A nanobody against a cytidine deaminase family protein

How does a binder hold on to a surface that mixes charge with grease? On this target, a cytidine deaminase family protein from Actinomycetes, the site spans a glutamate-rich helix, strands bearing hydrophobic side chains, and glycine-containing loops. Burying a polar group costs it its water, so the binder must offer something in return.

Target: MANAWPLPNVPADELDRELMEEATTLLLSRRRAGFHSVAAVALASSGRRYASLDVRSRKNSVCAEPGAIAAAHSVGDYDIRRIAAVVLVGPDGRTGLISPCGSCRELINYQSPDCEILFDVGGRMARIKSRDLFPFGDIAGQPEISGPPRA

Starting nanobody: QVQLVESGGGLVQAGGSLTLSCVASGRTDGIIISGWFRQAPGKEREFVAAIYRSSGRTNYADSVKGRFTISRDDAKNTVYLQMNSLKPEETAVYYCAAVLIRVSGRRLYFQIYWGQGTQVTVSS

In silico complex, binder last:
């Protein structure tokens, strides 16, 4: 049953749809084959939006979500409230929502654990908090809990 | 499942104006983004403009900002591209595009559909 998804989620709202539309347009308008497959848009608490494509390489690809977050931090917008990401899933421009990978989940949770991430939950758009996607992760400015203290 | 038909292309002198129209038919209730792309001979298709269903916000390629305006008439399922101050390098086939939200296999997809194109020729 689609309603039996184990993670808490809230139905997407109009702002989430705007972020998804912006990410989709960025991907479809600016991607170059072989270099880009994902676009992300981050909304800061200031209300400003920051966008990035991923940058693919053999060993050192940069995800879209970190790119959007870095752009925000670079101008003093540190509190990221929402992220939407879209991926190319077919050769003819078909796209879909994508959840952050494990390293992106750690990054988002570390500095913005209450950031809400737009997800595809069984065919509907919903928001899920970063802390629910990366439980028991370290959070900036709090004592580390992910492992024993290092000497 | 959606069909897009462009019209309004033709020959125009540099500095002139044209209005392109795109009529959508079929299952149009799922359209979330409408837009225009263009393709000049020997070049890849490039983005021109988009309008978002949810907000009415618009997005333009830098090369056309201030000269082109995208708009829509939801009652007619029609999207327009007003092109002013046209330049010879804007000679291309202009394609209407629509992105539709689709559910398949318990997942959301955003499927792009294309019109067949309308020729715009800008003479010097």
């Amino acid at each position: 049953m689609a309603n039996a998804w184990p993670l808490p989620n809230v139905p997407a709202d109009e702002l989430d749809r705007e972020l998804m539309e912006e990410a989709t347009t960025l991907l479809l308008s600016r991607r170059r084959a072989g270099f880009h497959s994902v676009a992300a848009v981050a909304l800061a608490s200031s209300g400003r939006r920051y966008a990035s494509l991923d940058v693919r390489s053999r060993k050192n690809s940069v995800c879209a979500e970190p790119g959007a977050i870095a752009a925000a931090h670079s101008v003093g917008d540190y509190d990221i409230r929402r992220i939407a990401a879209v991926v190319l899933v077919g050769p003819d421009g078909r796209t879909g929502l994508i959840s952050p990978c494990g390293s992106c989940r750690e990054l988002i949770n570390y500095q913005s654990p209450d950031c809400e991430i737009l997800f595809d939950v069984g065919g509907r758009m919903a928001r899920i908090k970063s802390r629910d996607l990366f439980p028991f992760g370290d959070i900036a400015g709090q004592p580390e809990i992910s492992g024993p203290p290092r000497a | 499942q959606v069909q897009l038909v462009e019209s309004g292309g033709g020959l125009v002198q540099a500095g002139g104006s044209l209005t392109l129209s795109c009529v959508a038919s079929g299952r149009t209730d799922g359209i979330i983004i409408s837009g225009w792309f263009r393709q000049a001979p020997g070049k890849e298709r490039e983005f021109v403009a988009a309008i978002y269903r949810s907000s009415g916000r618009t997005n333009y390629a830098d090369s056309v900002k201030g000269r082109f305006t995208i708009s829509r008439d939801d009652a007619k399922n029609t999207v327009y591209l007003q092109m002013n101050s046209l330049k010879p390098e804007e000679t291309a086939v202009y394609y209407c595009a629509a992105v539709l939200i689709r559910v398949s296999g318990r997942r959301l997809y955003f499927q792009i559909y294309w019109g067949q194109g309308t020729q715009v020729t800008v003479s010097s």

Numbering runs sequentially along each chain, not by an antibody scheme. Every structure and binding effect here comes from a prediction model, and none is measured. Edits are always in the binder, and each step is compared with the reference, the best design so far.

Step 1. Problem: Suppose R53->K/I112->L enters the binder. What happens to binding? Solution: It likely improves, and this becomes the reference. In CDR3, L112 keeps isoleucine's contact with target G93 and also reaches L28. In CDR2, K53 grazes target E21, where arginine had no lasting partner. The added hydrophobic contact is a plausible cause, but neither edit is tested alone.

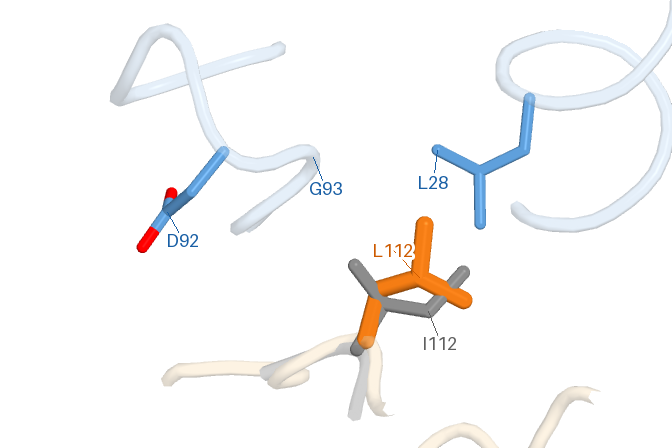
I112->L near target L28, D92 and G93, with the old side chain gray, the new one orange and target residues blue. In every panel, a dashed line is a polar contact in that particular model; only those that persist from model to model count as bonds in the text.

Step 2. Problem: Is R106->T/R107->G/L108->N/F110->H a gain-of-affinity change? Solution: No, predicted affinity falls sharply, and no reliable pose emerges. In the reference, binder L108 lies against target D120 and G123 through M125, while F110 nestles among M20, V86 and T95 through L97. Making both polar probably spoils this packing, though the arginine edits may contribute.

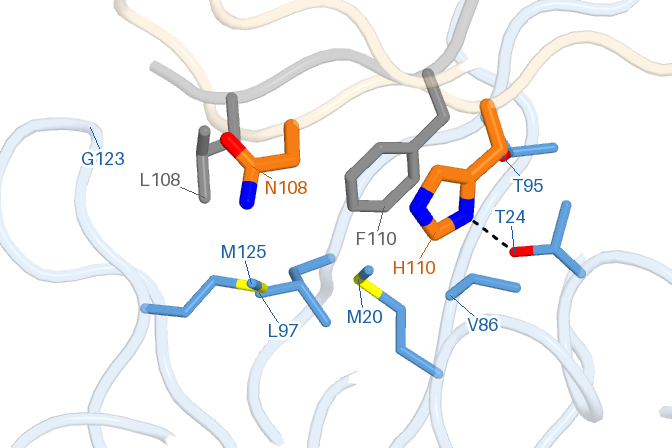
F110->H and L108->N with target M20, V86, L97 and M125.

Step 3. Problem: Does R57->L/L108->I weaken or strengthen the grip? Solution: It weakens it, in the prediction. I108 reproduces leucine's contacts, but in CDR2, L57 gives up arginine's salt bridge with target E22. That loss is the likelier cause, even though it also removes a positive charge near target R49.

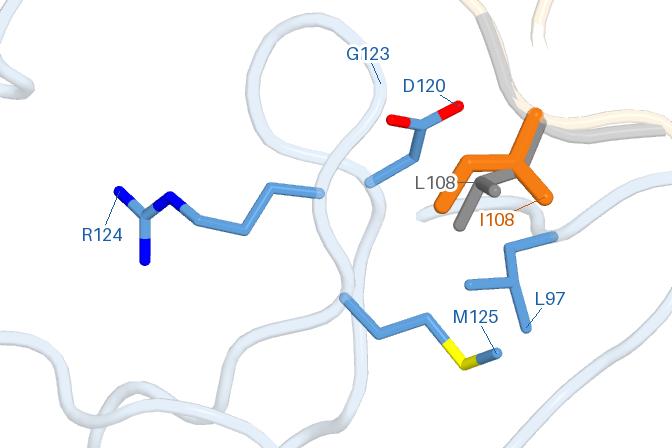
L108->I with target D120, G123, R124 and M125.

Step 4. Problem: What would L112->R do to binding? Solution: It would probably weaken greatly. Arginine still touches target L28 but leaves G93. Elsewhere, binder Y52 loses its hydrogen bond to T25 and S54 gains one to E14. A long, charged side chain seems ill suited to this spot.

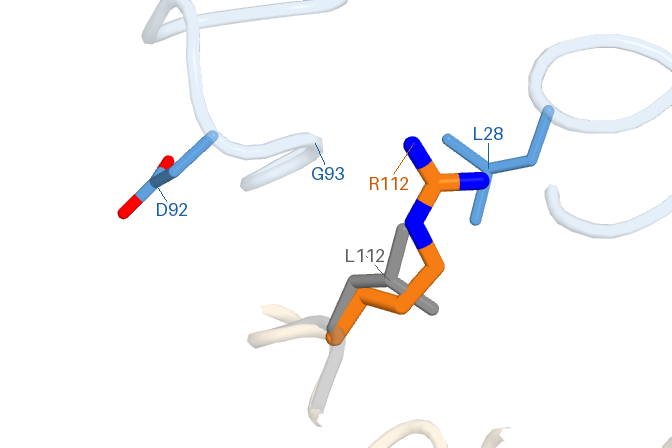
L112->R with target L28, D92 and G93.

Step 5. Problem: Does S54->P raise affinity? Solution: No, predicted affinity drops steeply. This CDR2 serine hydrogen-bonds to target E21 through both backbone and side chain. Proline has neither an amide hydrogen nor a hydroxyl to offer, which may explain why the pose shifts and binder Y52 and S55 come away from T25 and E18.

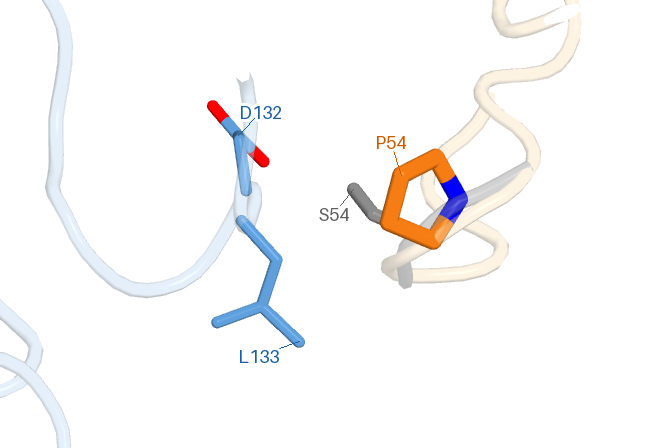
S54->P, with the old binder laid onto the new pose and target D132 and L133 drawn.

Step 6. Problem: Does I32->T/I33->V/V103->T/R106->K tighten or loosen the hold? Solution: Neither, the modelled hold is essentially unchanged, and the reference stays. In CDR1, T32 trades contact with target M20 for a hydrogen bond to E21, while V33 keeps E21 but loses T24. T103 and K106 preserve the old contacts around target G123, and binder Y52 loses its bond to T25. Gains and losses may cancel.

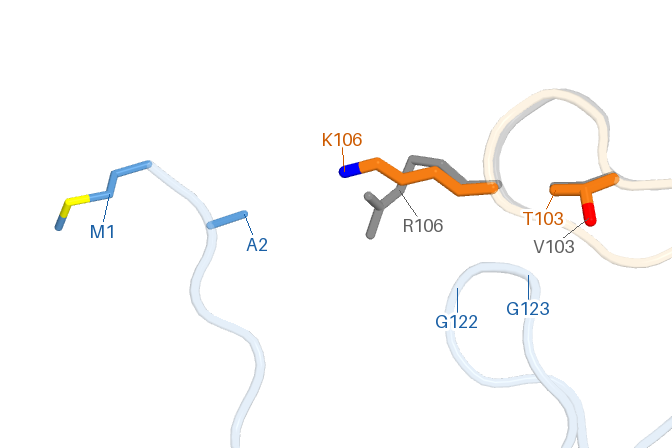
R106->K and V103->T with target M1, A2, G122 and G123.

Step 7. Problem: Suppose we introduce I101->E. How does binding respond? Solution: It likely improves, giving a new reference. This CDR3 isoleucine only brushes target M125, whereas glutamate forms a salt bridge with R17. Binder V103 also settles against G123, and F110 exchanges V86 for M125. The gain probably comes from turning an underused hydrophobic residue into a charge partner.

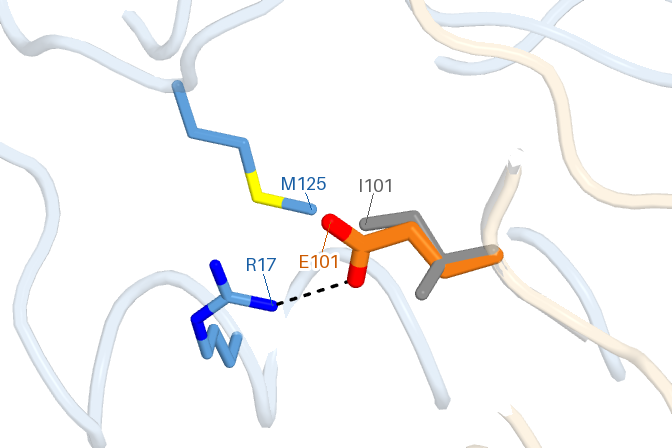
I101->E with target R17 and M125.

Step 8. Problem: Is Y109->F an affinity-enhancing edit? Solution: No, predicted affinity is about the same, so the reference stands. Either CDR3 ring rests against target V89 and R94, suggesting that the hydroxyl adds little.

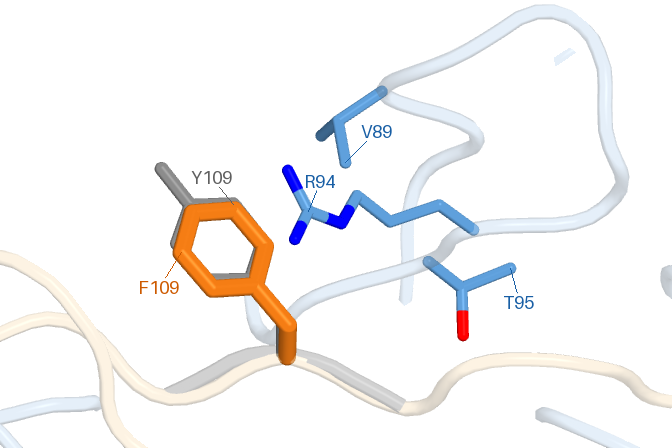
Y109->F with target V89, R94 and T95.

Step 9. Problem: Is the grip stronger or weaker with Y52->I/R107->E/F110->L/L112->D? Solution: It is predicted to be far weaker, with no trustworthy pose. The edits remove the rings that meet target E21, E22 and T25 (binder 52) and M20 and L97 (binder 110). They also put acids where the reference approaches target D120 and L28. Any of these could hurt.

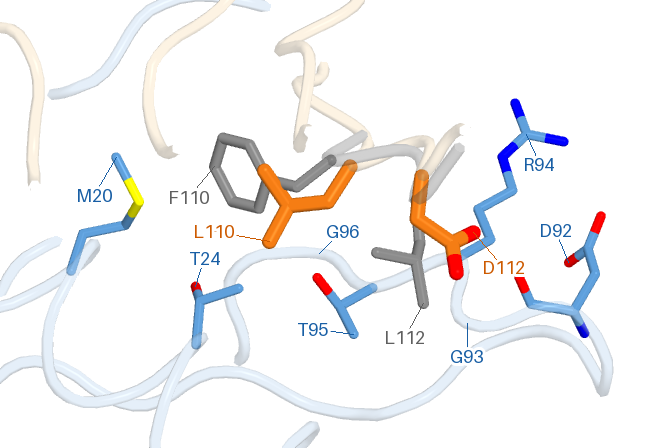
F110->L and L112->D, laid onto the earlier design's pose, with target M20, D92, G93 and T95.

Step 10. Problem: What happens to binding with Y52->I/S55->P/E101->P/F110->Y? Solution: It probably weakens a great deal. P101 forfeits the salt bridge to target R17, Y110 loses L97 and M125, and I52 loses T25. P55 still touches E18, but neighbouring binder S54 loses its backbone bond to E21. New contacts, including a salt bridge from binder D62 to target R30, apparently cannot compensate.

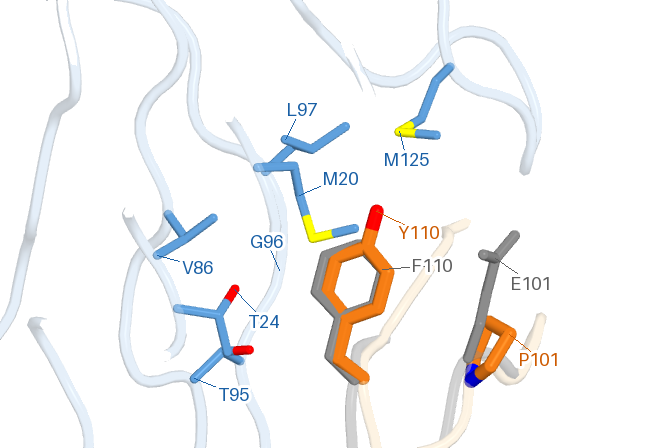
F110->Y and E101->P with target M20, T95, L97 and M125.

Step 11. Problem: Does R106->G add affinity? Solution: No, computed affinity hardly moves, and the edit is not kept. Glycine gives up contact with target G122 but retains the backbone hydrogen bond to G123. As with lysine earlier, the main chain seems to do the work.

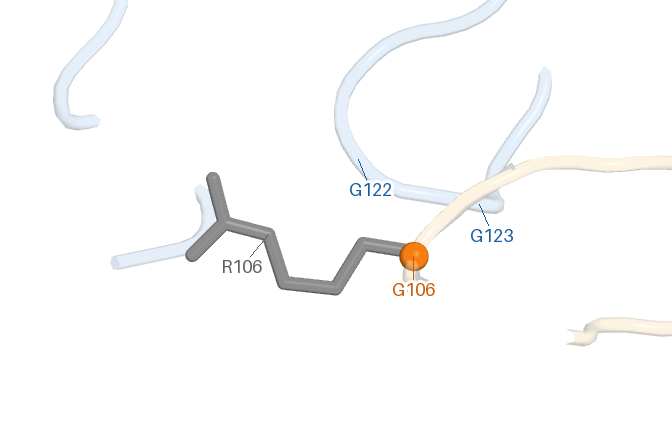
R106->G with target G122 and G123.

Step 12. Problem: Does S54->T/Y109->F strengthen or weaken the grip? Solution: Neither, the predicted grip is much the same, and the reference remains. Threonine keeps a hydrogen bond to target E21 and touches E14, though serine's backbone bond is lost. F109 again matches tyrosine's contacts.

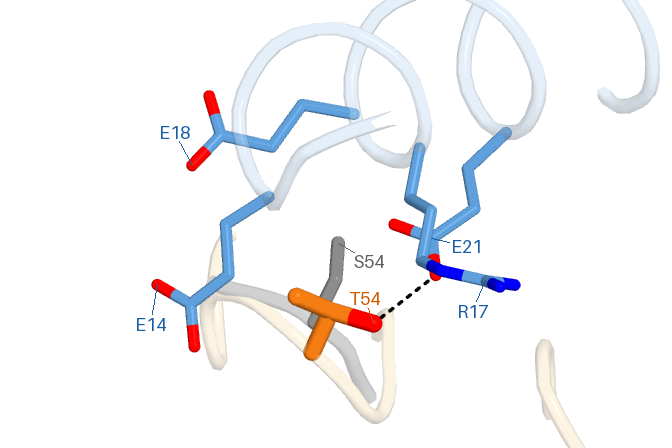
S54->T with target E14, R17, E18 and E21.

Step 13. Problem: Suppose V103->T is made alone. What follows for binding? Solution: Probably little change, so valine stays. Similarly shaped but more polar, threonine only skims target G123, and the looser contact appears to cost little.

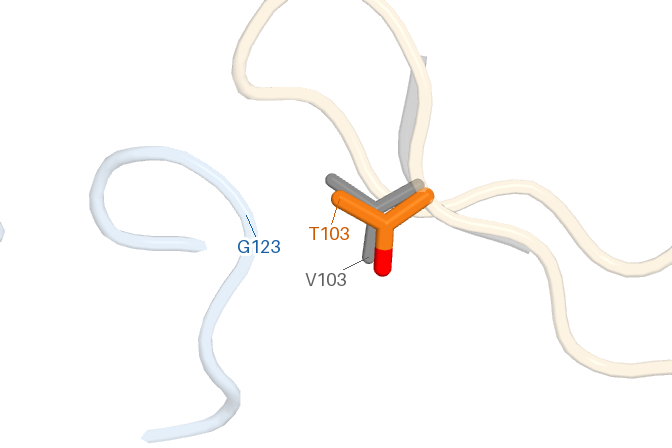
V103->T with target G123.

Step 14. Problem: Is Y52->P/S54->T/R102->E/Y109->F a gain-of-affinity combination? Solution: Yes, predicted affinity improves, and all four edits enter the reference. P52 touches only target E21, but T54 now lies against E14, R17 and E18 and bonds to E21 through backbone and side chain. Binder S55 gains a backbone bond to E21, N59 meets T25 and D62 pairs with R30, while F37, F47 and L112 lose contacts. F109 is placed as before, and position 102 has no lasting partner with either residue. Since S54->T/Y109->F is neutral, the gain presumably needs P52, E102 or both; proline may help reseat CDR2 on the helix.

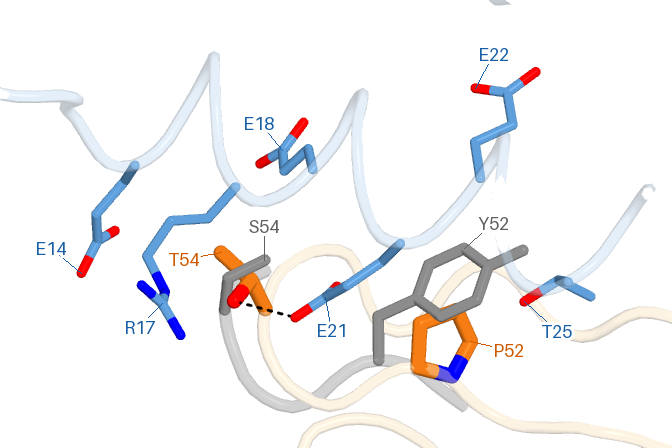
S54->T and Y52->P with target E14, R17, E18, E21, E22 and T25.

Step 15. Problem: In this new setting, does V103->T firm up or loosen the hold? Solution: Neither, the modelled hold barely changes, and valine stays. Contact with target G123 again thins, while binder Q111 gains a hydrogen bond to D92.

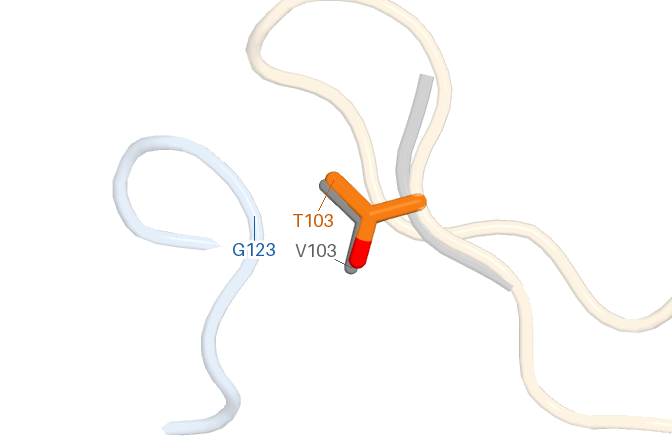
V103->T with target G123.

Step 16. Problem: What would V103->N do to binding? Solution: Probably very little, so it is not adopted. Asparagine touches target G123 and hydrogen-bonds to its backbone. Binder L108 and Q111 gain contacts, but S55 loses its backbone bond to E21 and R106 leaves G122. The new bond may merely replace one to water.

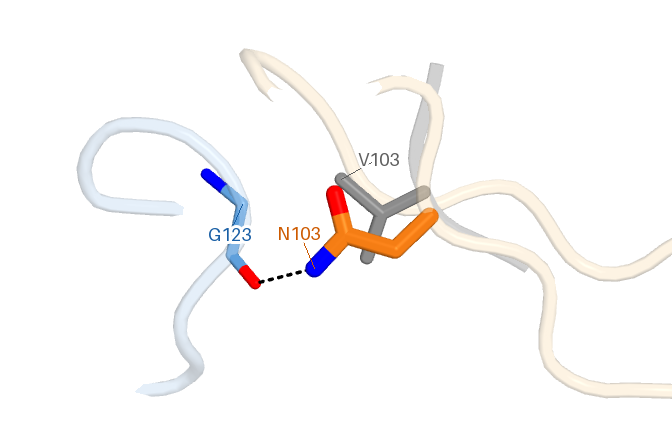
V103->N with target G123.

The best design overall comes from step 14 and carries Y52->P/R53->K/S54->T/I101->E/R102->E/Y109->F/I112->L. It is predicted to bind far better than the start, with a confidently modelled interface.

Final nanobody: QVQLVESGGGLVQAGGSLTLSCVASGRTDGIIISGWFRQAPGKEREFVAAIPKTSGRTNYADSVKGRFTISRDDAKNTVYLQMNSLKPEETAVYYCAAVLEEVSGRRLFFQLYWGQGTQVTVSS

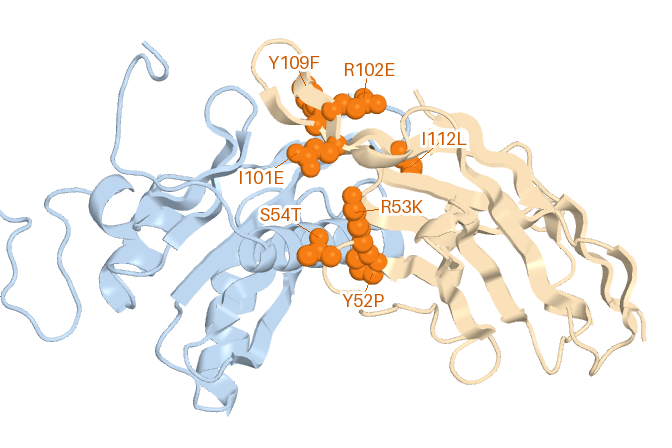
The final complex, with the target pale blue, the binder pale orange and side chains that differ from the start as orange spheres.

So what does this target want? The predictions favor a hydrophobic CDR3: F110 against target M20, L97 and M125, L108 beside M125, an aromatic ring at 109 against V89 and R94, and leucine at 112 near G93. Backbone hydrogen bonds from binder 106, 108 and 110 fasten this loop to target G123, D120 and T95.

Along the helix, they favor glutamate at binder 101 to pair with target R17, and serine or threonine at 54 to bond with E21. The best design combines T54 with P52, and its framework D62 pairs with target R30. Binder positions 103 and 106 tolerate variety.

The clearest things to avoid are proline at 54 and arginine at 112. Replacing F110 or R57 also fares poorly in the predictions, though only ever alongside other edits.